User: How can a binder cover a helix lined with small, greasy side chains while also accommodating the charged residues nearby? The target is a bacterial DUF721 domain-containing protein, and the design is a 94-residue helical minibinder.

Target: MIRANQVMPAVVAEVVRKAPLTPEKVAFAWRLAVGPAIDKATTVRLADNGILYVRAESPAWLAAVRKSTSLIHIRMTDLLGEDTVKKVEFS

Starting binder: PSEEEKRELLERLLRAYFESAREPLRRGLLFGALEEHREVWNEWADQLEKAGVLTEEVARELKRRLVKKLVNAYRKVVERRRRGEEGDYEEVFN

Here is the predicted structure of the unmutated complex.
Amino acid sequence: MIRANQVMPAVVAEVVRKAPLTPEKVAFAWRLAVGPAIDKATTVRLADNGILYVRAESPAWLAAVRKSTSLIHIRMTDLLGEDTVKKVEFS
Amino acid sequence: PSEEEKRELLERLLRAYFESAREPLRRGLLFGALEEHREVWNEWADQLEKAGVLTEEVARELKRRLVKKLVNAYRKVVERRRRGEEGDYEEVFN
């Protein structure tokens, strides 16, 4: 069942699931997984081997991201697919 | 509102949404368009619900059509980029 205030979130979630894997999709999934504040302070790329490389603009932001690694991995897997993100690494 | 009136409203909203997304999609920037339009859509959806025209069936169909068209358009843009093609991506909306 879908409510009016859930229409666009449901569209976004399904578009992300069905869209081809691209650097834009990876970046967007990251923003959804970590929120705009952390996204603005970080950059990510997904390597061909399934390693998601995360760079933070400061040690403080890096520490914040590292504390949430397990949750981030779960969210990225939900958004991009189970075999797409194998490991999160910080650089 | 009649079934015909609901269908016409749905078509009008879909057309308006894709017109606003045309430029981002032409440039292959689907996800930026989704983020930018989320608030606008929520405002429209609230108005439709208050007017009694956004039934569960209409909402489900709207979602289905939006997802299908957005994903198909993005796939076409991605494929053209992979081939190294430049230019107007207007046909991705067809």

Expert: That is a matter of shape as well as chemistry. All structures and outcomes here are computed from models of the interface, not measured. Each mutant is compared with the parent, the best design so far.

User: Binder Tyr17, in helix 1, touches target Met8. What does Y17L do?

Expert: Predicted affinity is higher, and this mutant becomes the parent. Leu17 makes no steady contact, but binder Leu54 gains packing and a backbone hydrogen bond with target Ile2, and binder Thr55 reaches target Met1. The benefit may be indirect.

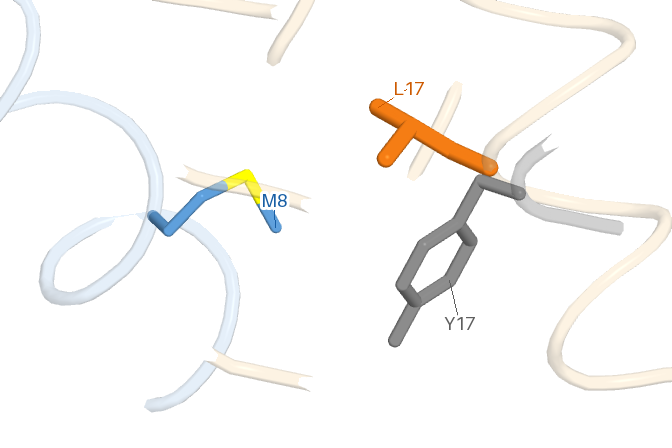
Y17L beside target Met8, with the old side chain gray, the new one orange and target residues blue. In every panel, a dashed line is a polar contact in that particular model; some don't hold up in repeat predictions, and the text doesn't count them.

User: And A45V, where the helix 2 alanine rests against target Ala4?

Expert: It is a far poorer predicted binder, with no reliable placement on the target. Branched valine may crowd this spot or strain the helix.

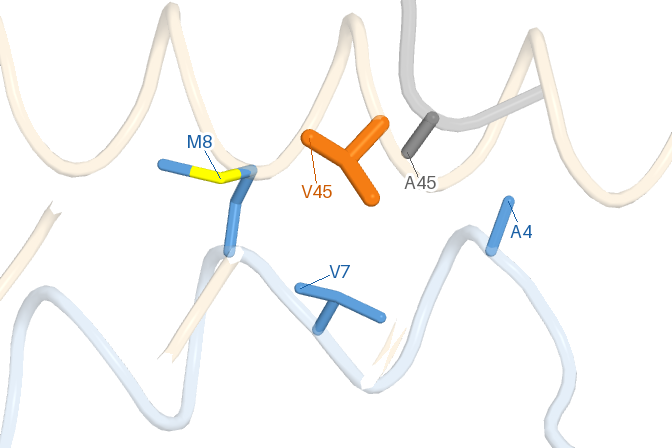
A45V overlaid on the parent's pose, near target Ala4, Val7 and Met8.

User: What about H37F+A45V, which also replaces helix 2's His37, a residue without steady target contact?

Expert: Predicted affinity is much lower, and the binding mode is uncertain. A45V alone does the same, so this says little about Phe37.

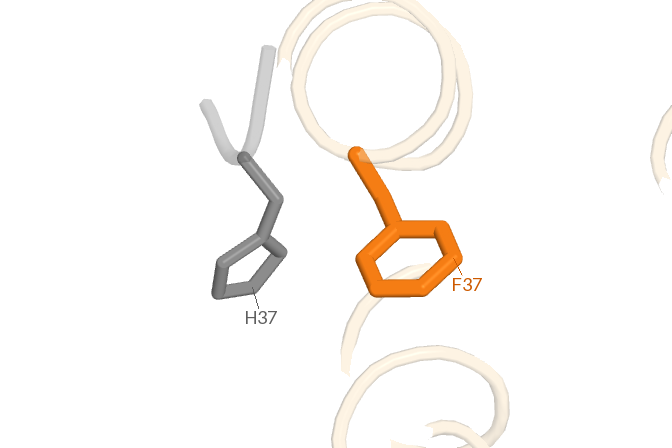
H37F overlaid on the parent's pose, with no target residue close enough to draw.

User: Binder Leu66, in helix 3, meets target Val11. How does L66A fare?

Expert: Predicted affinity falls sharply, and no dependable complex emerges. Alanine probably leaves a hollow at the interface or within the binder.

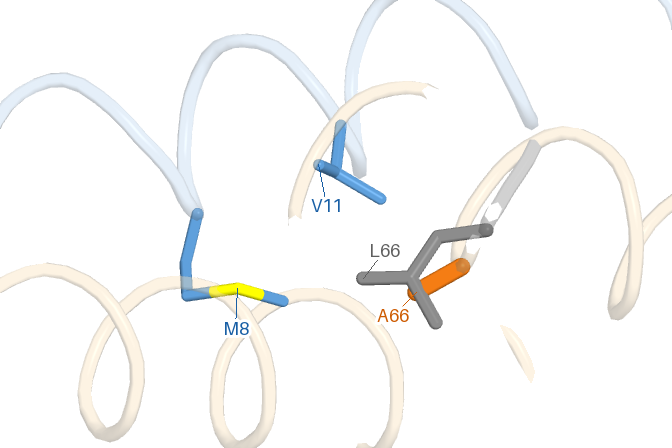
L66A overlaid on the parent's pose, near target Met8 and Val11.

User: Binder Leu54, in a loop, touches target Ile2, Ala4 and Val7, while helix 3's Arg82 has no steady partner. What about L54M+R82G?

Expert: This is a poorer predicted binder. Met54 keeps only Ala4, the backbone bond to Ile2 disappears, and binder Glu49 loses its salt bridge to target Arg3. Flexible methionine may fit loosely, though glycine could also weaken helix 3.

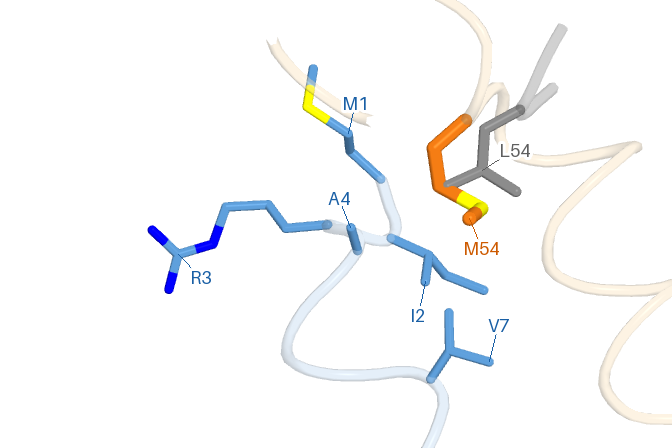
L54M with target Met1, Ile2, Arg3, Ala4 and Val7.

User: L54I+L70I changes that loop leucine along with helix 3's Leu70, which grazes target Val15. What happens?

Expert: Predicted affinity is far lower, with no clear docking position. Branching near the backbone may distort either site; the effects cannot be separated.

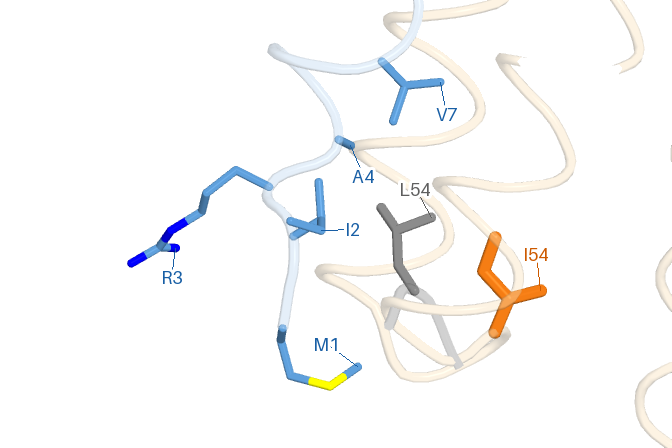
L54I overlaid on the parent's pose, near target Ile2, Ala4 and Val7.

User: Binder Phe31, in helix 2, lies against target Val16, Glu24, Lys25 and Phe28, and helix 3's Arg75 against target Pro20. What does F31N+R75K give?

Expert: A poorer predicted binder. Lys75 still touches Pro20, but Asn31 retains only Phe28. Lost aromatic packing is the likelier cause, although both substitutions could contribute.

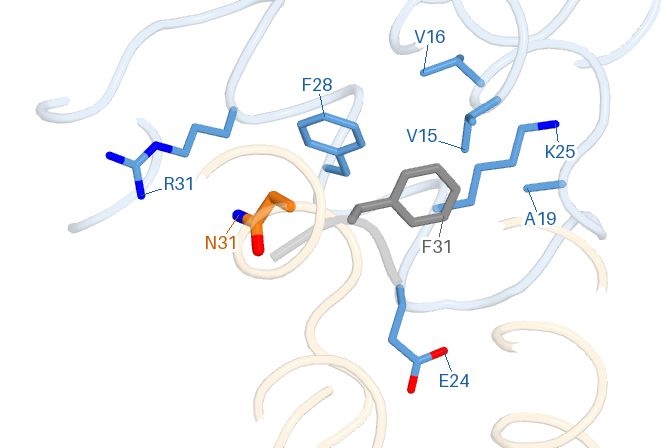
F31N among target Val16, Glu24, Lys25 and Phe28.

User: Helix 2's Glu49 pairs with target Arg3 and hydrogen-bonds to the backbone of target Ala4. And E49Y?

Expert: Predicted affinity drops steeply, leaving the complex poorly defined. Tyrosine cannot form that salt bridge and may be too bulky here.

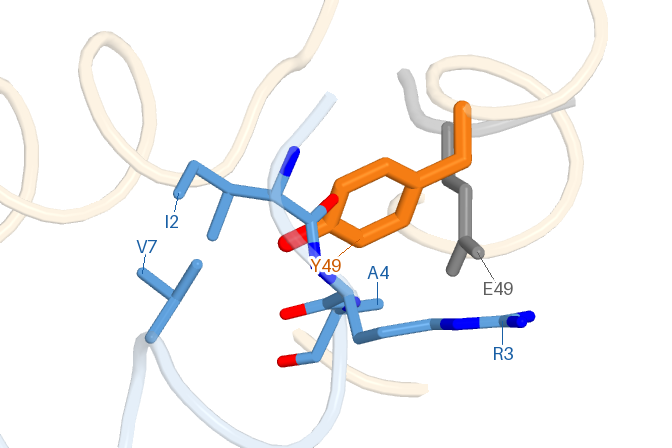
E49Y overlaid on the parent's pose, near target Arg3 and Ala4.

User: Binder Tyr74, in helix 3, covers target Ala19, Pro20 and Thr22, hydrogen-bonding to Thr22 and Glu24. How about Y74Q?

Expert: The mutant is a much poorer predicted binder. Gln74 touches only Pro20, and binder Leu30 and Phe31 lose their backbone hydrogen bonds to target Glu24. The ring probably supports this target loop while positioning its hydroxyl.

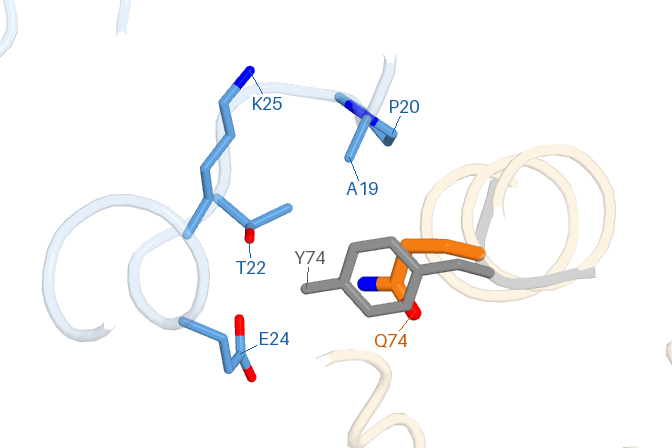
Y74Q beside target Ala19, Pro20, Thr22 and Glu24.

User: Binder His37 lacks a steady contact, and helix 3's Ala59 touches target Ile2. What comes of H37F+A59T?

Expert: Predicted affinity is higher, and both substitutions carry forward. Phe37 reaches target Met8, while Thr59 keeps Ile2 and adds target Val7. Wider nonpolar coverage plausibly helps, but neither substitution can take sole credit.

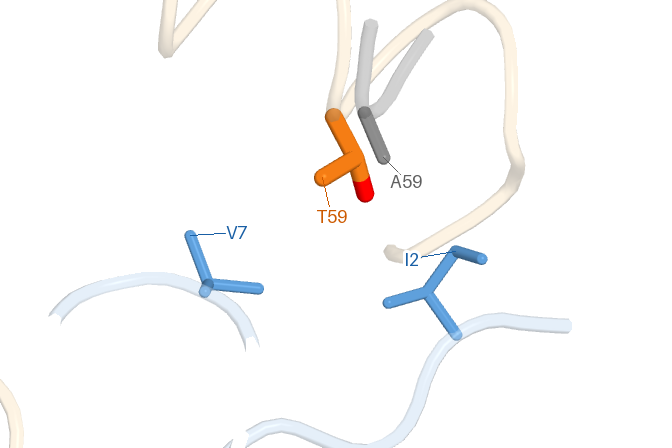
A59T with target Ile2 and Val7.

User: Binder Thr55, at the start of helix 3, touches target Met1. What about T55I?

Expert: It is a better predicted binder and the new parent. Ile55 nestles against target Ile2, Ala4 and Val7, and binder Glu56 replaces Leu54 in hydrogen-bonding to Ile2's backbone. A larger hydrocarbon side chain seems to suit this greasy patch.

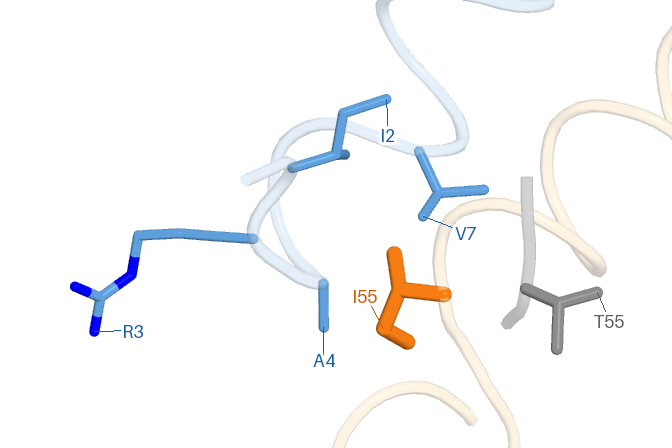
T55I near target Ile2, Ala4 and Val7, with the old binder overlaid on the new pose.

User: In helix 2, Leu34 contacts target Val12, Val15 and Phe28, while Ala45 now only brushes target Ala4. And L34M+A45G?

Expert: Predicted affinity is much lower, without a trustworthy bound arrangement. Glycine may loosen the helix, methionine may fit less well, or both.

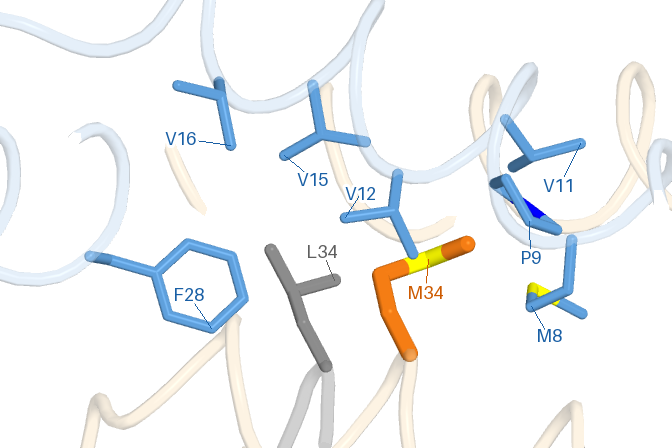
L34M overlaid on the parent's pose, near target Val12, Val15 and Phe28.

User: Helix 2's Lys50 has no steady target partner. What does K50D do?

Expert: Predicted affinity is essentially unchanged, and the parent stays. Asp50 also lacks a partner, which probably explains why the charge reversal is tolerated.

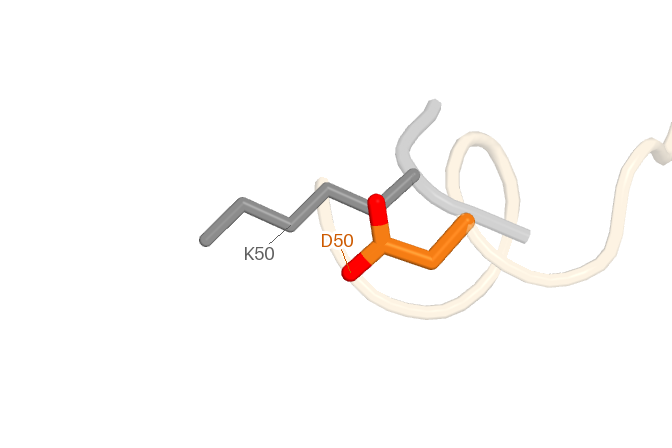
K50D, with no target residue close enough to draw.

User: What if L34A alone replaces the leucine touching target Val12, Val15 and Phe28?

Expert: Predicted affinity is lower. Ala34 reaches only Val12, and binder Arg38 loses contact with target Met8 and Val12. Alanine appears too short to span the patch.

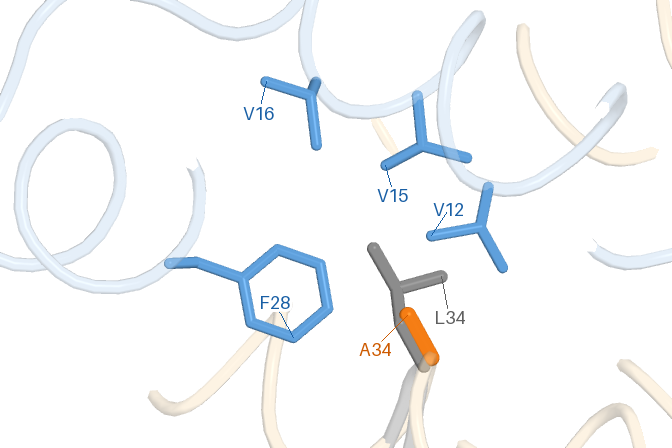
L34A with target Val12, Val15, Val16 and Phe28.

User: In helix 3, Lys76 makes no steady contact and Val78 touches target Thr22. How does K76R+V78L compare?

Expert: It is about equal in predicted affinity, so the parent is kept. Leu78 adds target Pro20, Arg76 stays unpartnered, and binder Glu56 loses its hydrogen bond to target Ile2. These changes may cancel or simply matter little.

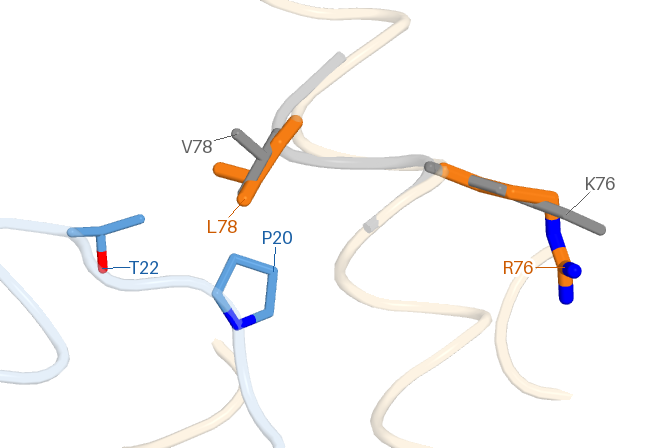
K76R+V78L, with target Pro20 and Thr22.

User: And F31L, replacing the binder ring that meets target Val16, Glu24, Lys25 and Phe28?

Expert: That gives a far poorer predicted binder. Leu31 keeps Glu24 and Phe28 but loses Val16 and Lys25, suggesting that the ring's reach matters beyond greasiness. The contacts do not explain why this fares worse than F31N+R75K.

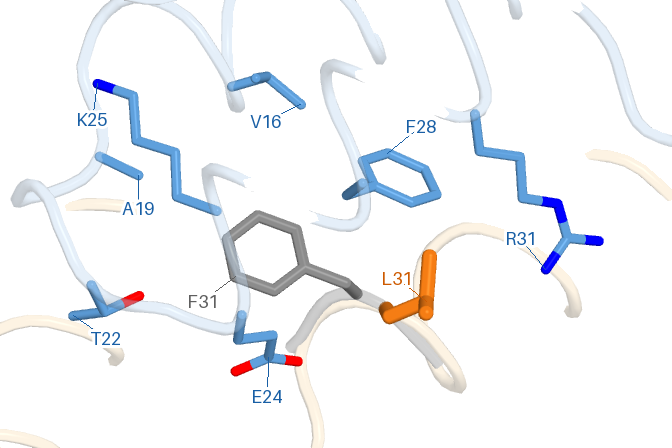
F31L among target Val16, Glu24, Lys25 and Phe28.

User: Which design is best overall, and what does this target want?

Expert: Y17L+H37F+T55I+A59T is best, with far higher predicted affinity than the start and a confidently modelled interface.

Final binder: PSEEEKRELLERLLRALFESAREPLRRGLLFGALEEFREVWNEWADQLEKAGVLIEEVTRELKRRLVKKLVNAYRKVVERRRRGEEGDYEEVFN

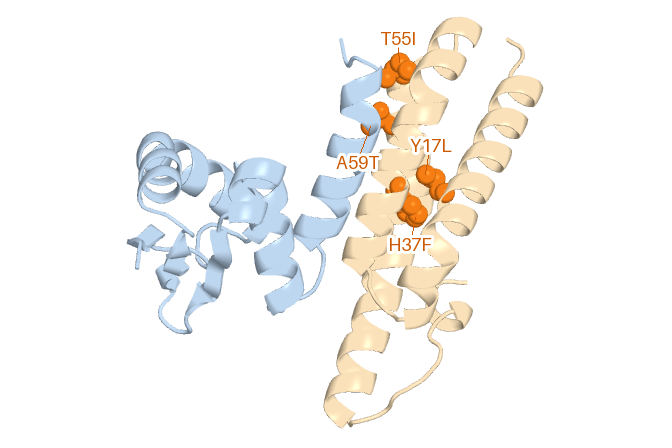
The final complex, with the target pale blue, the binder pale orange and side chains that differ from the start as orange spheres.

The predictions favor continuous nonpolar cover along the target helix. Binder Ile55 lies over target Ile2, Ala4 and Val7; binder Phe37 and Trp41, joined in the final model by Leu17, meet target Met8; and binder Leu34 spans target Val12, Val15 and Phe28.

They also favor two binder aromatics: Phe31 against target Val16, Lys25 and Phe28, and Tyr74 packing and hydrogen-bonding at the loop around target Thr22. Glutamate at binder position 49, leucine at 66 and a small alanine at 45 are worth keeping.

The models argue against shrinking binder positions 31, 34, 66 or 74, or placing valine at 45 or tyrosine at 49. Binder positions 50 and 76, which lack steady target contacts, appear more forgiving.